Researcher: The target is a CYTH domain-containing protein from Planctomycetota: MDLVHVEIEAKLKVDSPREVEQRLSQCGASFVGEVMQTDWYFDTADRELTAADKCLRLRIENTGSRERLVLACKGPKERDDYKKRQEAELEVNDAAATEALLGGLGYYRALAFNKRRRLWSLSGCEVALDELPLLGTFVEIEGPDAGAIARVQAMLGLSDVPHTPDSYACLIERQLSQQGQREIYL

The starting nanobody, numbered sequentially, is: DVQLVESGGGLVQPGGSLRLSCAASGRTDSLVRLGWFRQAPGKEREFIGAIRANGDGTQYALSEKGRFTISRDNSKNTLYLQMNSLRPEDTAVYYCAASLRLRAKYEDFYQYWGQGTLVTVSS

Modeller: Every structure and binding effect here is a computed prediction, not a measurement.

Researcher: After R103G, does the nanobody bind more or less avidly?

Modeller: Far less avidly, the prediction suggests. Arg103, in the binder's CDR3 loop, forms salt bridges with target Glu87 and Glu142. Glycine offers neither charge nor reach, which may be why the candidate cannot be placed reliably.

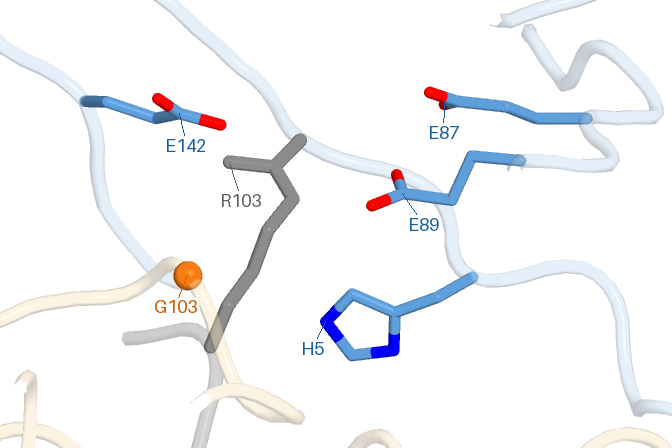
R103G near target Glu87 and Glu142, with the old side chain gray, the new one orange and target residues blue. Throughout, dashed lines are the polar contacts of just the one model drawn; a bond that most other predictions lack is treated as absent in the text.

Researcher: What happens when the binder carries L102A?

Modeller: Predicted binding improves, making this the current lead. Leu102 in CDR3 rests against target Glu126 and Glu142. Alanine still touches Glu126 and adds a backbone hydrogen bond to it, although binder Arg103 loses its bridge to Glu142. A smaller side chain may let the backbone approach more closely.

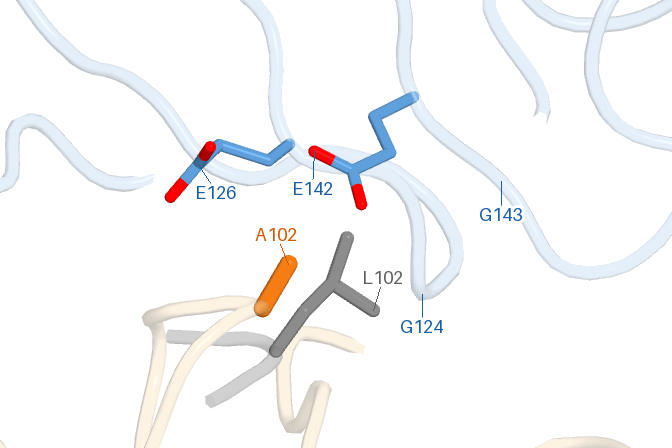
L102A beside target Glu126 and Glu142.

Researcher: Does R103S+Y106K reduce binding?

Modeller: Yes, predicted binding falls sharply. In the current lead, Arg103 pairs with target Glu89, whereas serine finds no lasting partner. At binder position 106, lysine trades tyrosine's packing against target Arg68 for a salt bridge to Glu91. Binder Ala102 also loses its hydrogen bond. Either swap could be responsible.

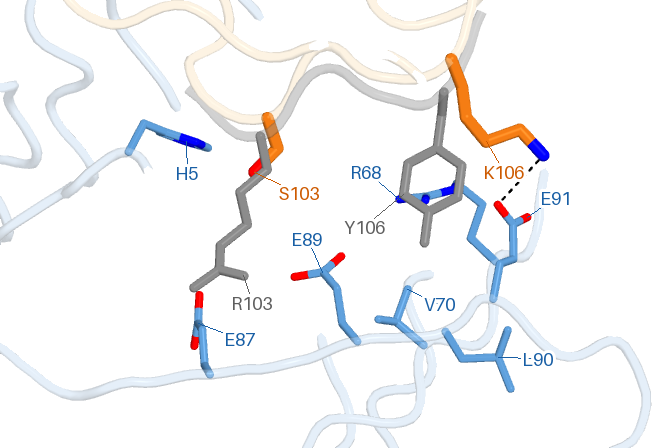
R103S+Y106K with target Arg68, Glu89 and Glu91.

Researcher: Suppose D29P+R52K were present. Would this be a poorer binder?

Modeller: Yes, a poorer one, as modelled. Binder position 29, in CDR1, only grazes the target either way. In CDR2, Arg52 hydrogen-bonds to the backbone of target Gly124 and lies against Gly143 and Pro144. Lysine keeps only the Pro144 contact, a plausible cost, though proline may contribute too.

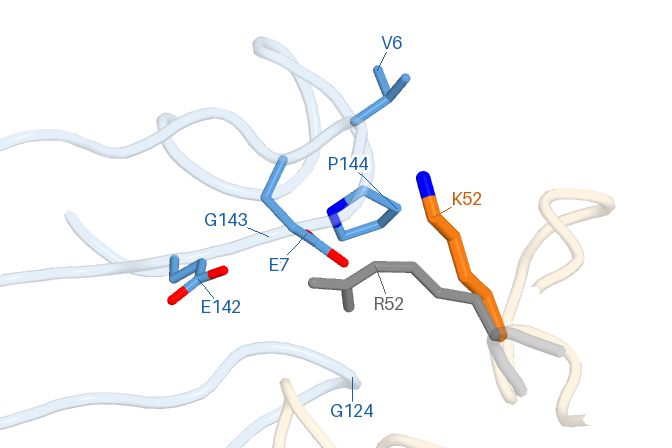
R52K with target Gly124, Gly143 and Pro144.

Researcher: Claim: A102Y binds better than the current lead. Agree or disagree?

Modeller: Disagree; it is predicted to bind far worse. Binder Ala102 sits against Glu126 on a target strand, and with tyrosine no dependable arrangement emerges. The ring is probably too bulky for that close approach.

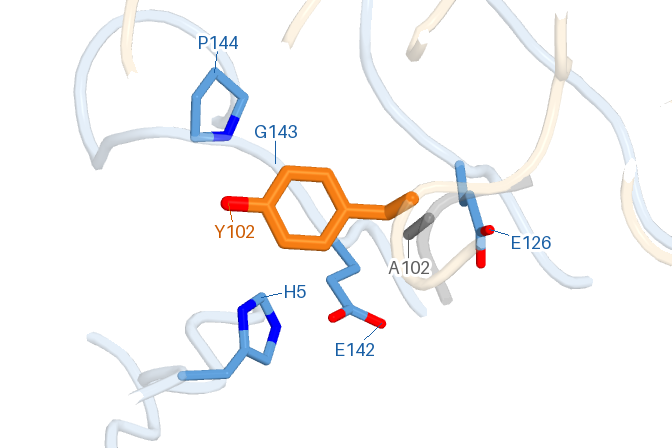
A102Y near target Glu126 and Glu142.

Researcher: Is D108F predicted to strengthen or weaken binding?

Modeller: Predicted to weaken it greatly. Asp108 in CDR3 forms salt bridges with target Arg66 and Arg68. Phenylalanine cannot complement those positive charges, which may explain why the binder's position becomes uncertain.

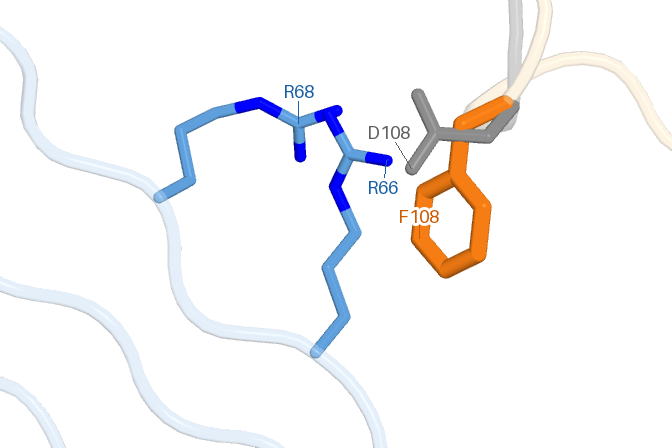
D108F laid onto the earlier design's pose, beside target Arg66 and Arg68.

Researcher: After L100N+R103K, is binding tighter or looser?

Modeller: Much looser, by prediction, with no well-defined complex. In CDR3, Leu100 nestles against target Val32 and Ser121, while Arg103 pairs with target Glu89. Asparagine is less hydrophobic than leucine, and lysine lacks arginine's broad hydrogen-bonding tip, but their effects cannot be separated here.

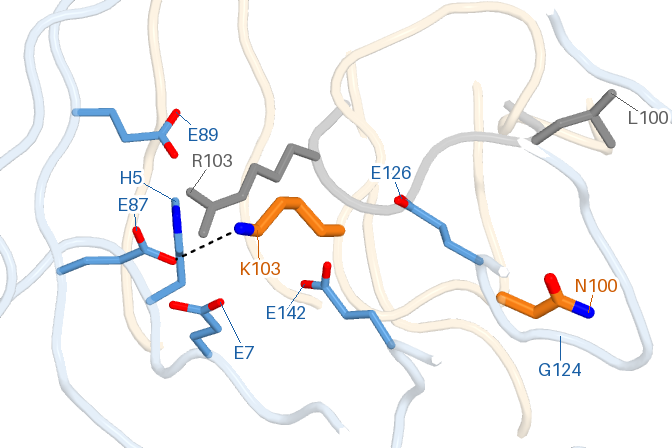
L100N+R103K with target Glu87, Glu89 and Glu126.

Researcher: What happens to binding with S30Q+D108Q?

Modeller: It is expected to deteriorate badly, and the candidate's placement is unreliable. Binder Ser30 has a backbone hydrogen bond to target Ser121, and binder Asp108 engages target Arg66 and Arg68. Losing that negative charge is a reasonable suspect, given D108F, though S30Q may also matter.

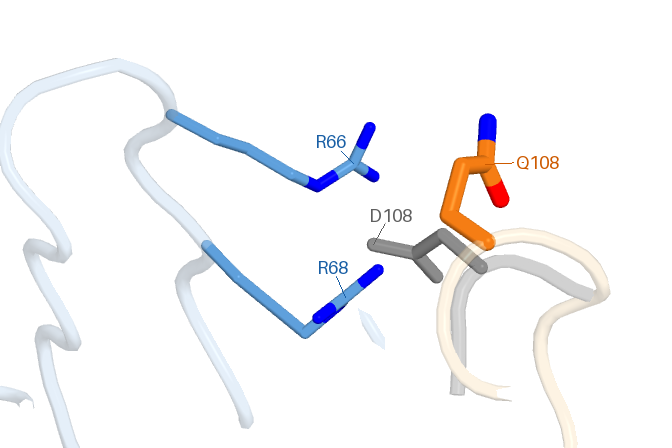
D108Q overlaid on the earlier design's pose, near target Arg66 and Arg68.

Researcher: Does R101Y reduce binding?

Modeller: Yes, the computed drop is large. Arg101 in CDR3 lies along target Val32 and Leu119 and ends in a salt bridge with Glu126. The tyrosine candidate has no convincing fit, suggesting that this spot needs charge as well as packing.

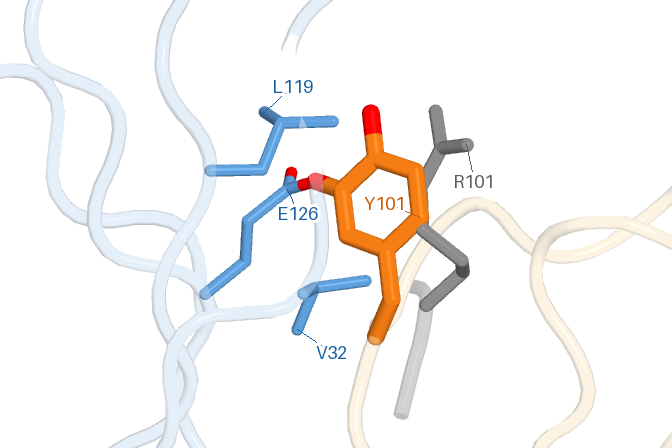
R101Y with target Val32, Leu119 and Glu126.

Researcher: Suppose the binder had G57S. Would it be poorer?

Modeller: No, it is predicted to be better, and becomes the current lead, with L102A retained. Neither glycine nor serine at this CDR2 position touches the target consistently, so the contacts do not explain the gain.

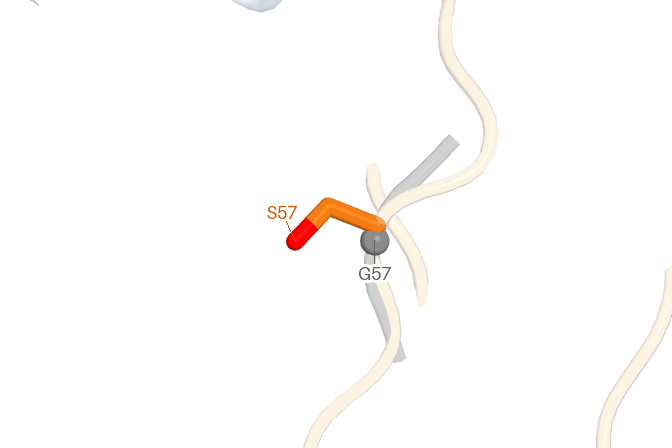
G57S, with no target residue close enough to be drawn.

Researcher: Claim: L100Y+A102H outdoes the current lead. Do you agree?

Modeller: I disagree; modelled binding is far worse, with no trustworthy placement. Both swaps enlarge side chains already touching the target, Leu100 at target Val32 and Ser121, and Ala102 at target Glu126 and Glu142. Crowding is a possible cause.

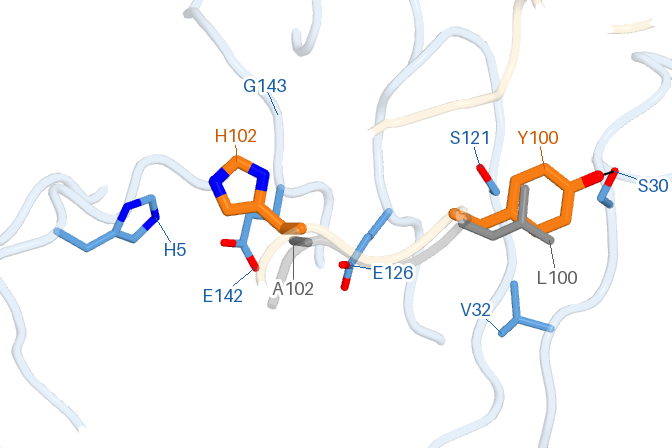
L100Y+A102H with target Val32, Ser121, Glu126 and Glu142.

Researcher: Should D29N+S30G strengthen or weaken binding?

Modeller: Neither; predicted binding stays about the same, so the current lead stands. Binder position 29 still brushes target Ser123 and Gly124. Binder Gly30 loses serine's hydrogen bond to the target's own Ser30 but keeps the backbone bond to Ser121. New salt bridges from binder Arg103 to target Glu7 and Glu87 may offset the loss.

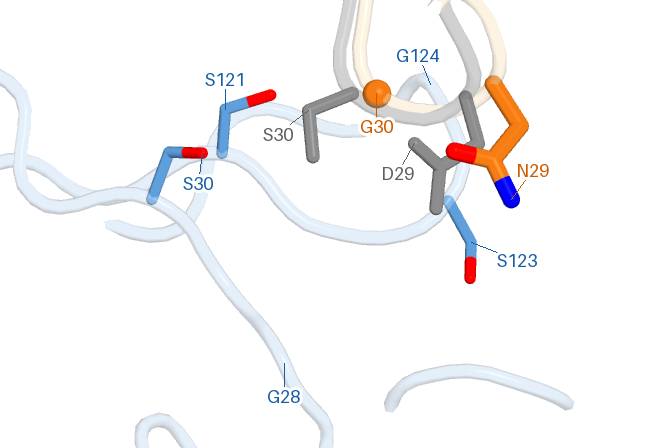
D29N+S30G near target Ser30, Ser121, Ser123 and Gly124.

Researcher: After A102H alone, does the nanobody bind more or less avidly?

Modeller: Far less avidly, as computed. Replacing the alanine beside target Glu126 and Glu142 is enough to leave the complex unresolved, even without L100Y. As with tyrosine, there seems to be no room for a ring.

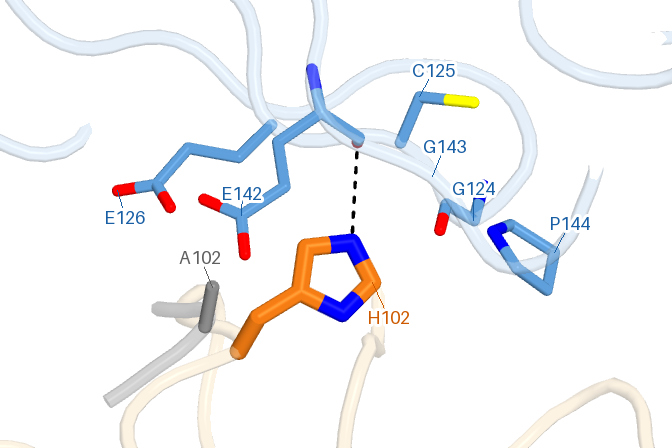
A102H beside target Glu126 and Glu142.

Researcher: What happens when the binder carries V32I+Y106R?

Modeller: Predicted binding deteriorates. In CDR1, Ile32 keeps valine's contact with target Gly124 and adds Cys125. Binder Tyr106 leans on target Arg68 and Glu91, whereas arginine puts a positive charge near Arg68, probably repelling it. The binder also shifts, and its Arg52 loses a salt bridge to target Glu142. Neither swap is isolated.

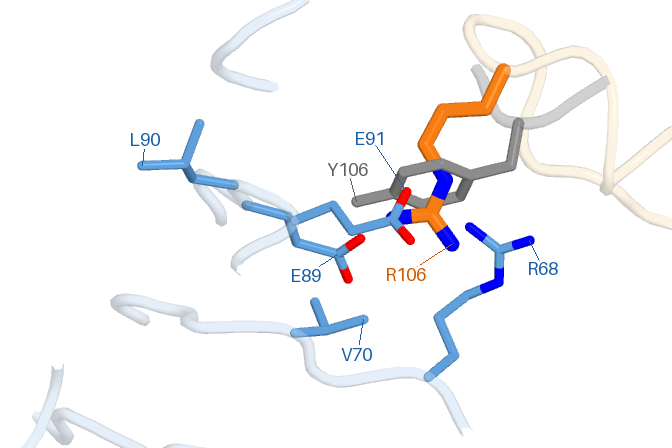
Y106R near target Arg68 and Glu91.

Researcher: Does R27T+D108E reduce binding?

Modeller: Yes, severely in the prediction, which yields no clear binding mode. Arg27 in CDR1 hydrogen-bonds to target Ser30 and the Gly28 backbone, which threonine may not reach. Binder Glu108 keeps the charge suited to target Arg66 and Arg68 but may be too long. Either could account for the drop.

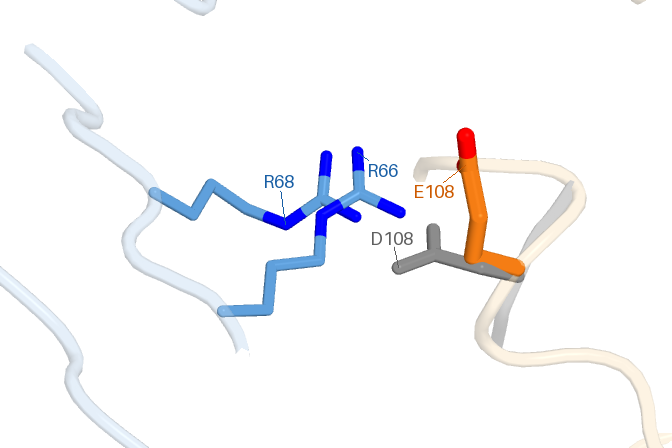
D108E placed on the earlier design's pose, with target Arg66 and Arg68.

Researcher: Suppose R52W+F109E were present. Would binding be poorer?

Modeller: No, it is predicted to be far better, and both swaps join the current lead. Binder Trp52 gives up arginine's hydrogen bond and salt bridge but spreads across target Glu142, Gly143 and Pro144, where glycine and proline plausibly suit a flat ring. Binder Phe109 rests on target Arg68, while Glu109 merely skims it. Binder Arg103 and Lys105 gain bridges to target Glu87 and Glu89, respectively. The credit belongs to the pair.

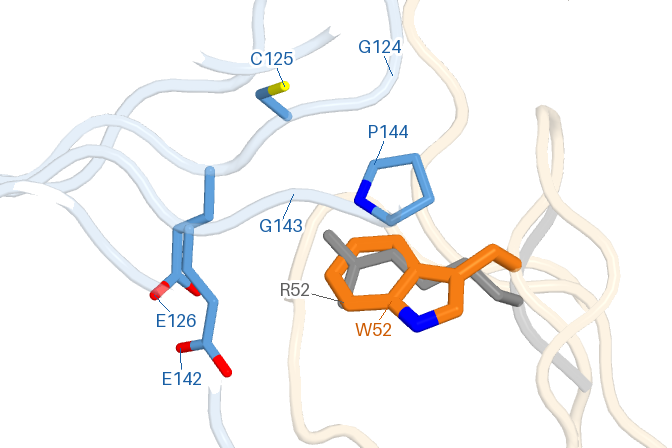
R52W with target Glu142, Gly143 and Pro144.

Researcher: Claim: W52S is a better binder than the current lead. Agree or disagree?

Modeller: Disagree; it is expected to bind far worse. Serine loses tryptophan's packing and scarcely reaches target Pro144, and new contacts from binder Asn54 do not compensate. This supports a large side chain here, without showing how much F109E contributes.

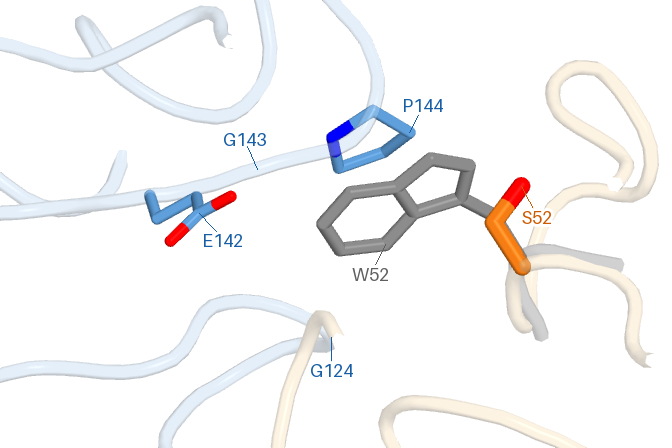
W52S near target Glu142, Gly143 and Pro144.

Researcher: Is V32N+D108T predicted to strengthen or weaken binding?

Modeller: Predicted to weaken it substantially. Binder Asn32 exchanges valine's packing against target Gly124 and Cys125 for a hydrogen bond to Ser121. Binder Thr108 replaces the salt bridges to target Arg66 and Arg68 with a hydrogen bond to Arg68. Together these seem poor trades, even though binder Glu109 now pairs with Arg68.

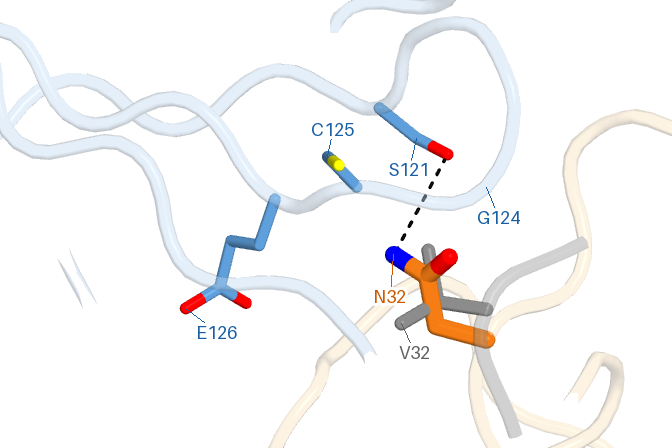
V32N with target Ser121, Gly124 and Cys125.

Researcher: Which candidate ranks highest overall?

Modeller: The one carrying R52W+G57S+L102A+F109E, with a confidently modelled interface and far better predicted binding than the start: DVQLVESGGGLVQPGGSLRLSCAASGRTDSLVRLGWFRQAPGKEREFIGAIWANGDSTQYALSEKGRFTISRDNSKNTLYLQMNSLRPEDTAVYYCAASLRARAKYEDEYQYWGQGTLVTVSS

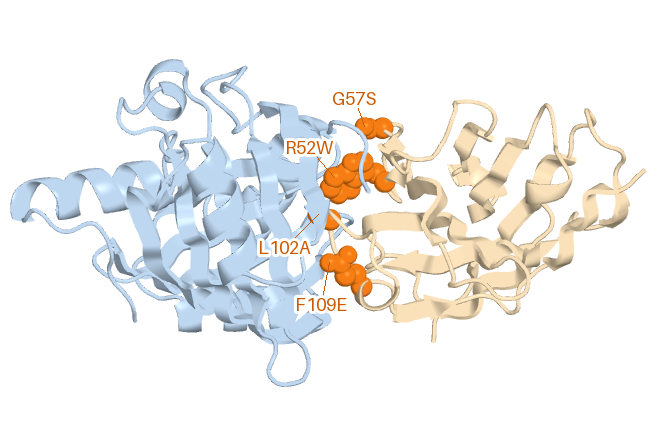
The final complex, with the target pale blue, the binder pale orange and side chains that differ from the start as orange spheres.

Researcher: What does this target want from a binder?

Modeller: The predictions favor a CDR3 that matches the target's charges: Arg101 for target Glu126, Arg103 and Lys105 for target Glu87 and Glu89, and Asp108 for target Arg66 and Arg68. They also favor a small alanine at binder position 102, a broad tryptophan at 52 and, for unclear reasons, serine at 57. Binder Val32, Leu100 and Tyr106 supply packing, though they are varied only alongside other swaps.

They argue against rings at binder position 102, shrinking 52 to serine, removing the charges at 101, 103 or 108 and, less certainly, placing a positive side chain beside target Arg68.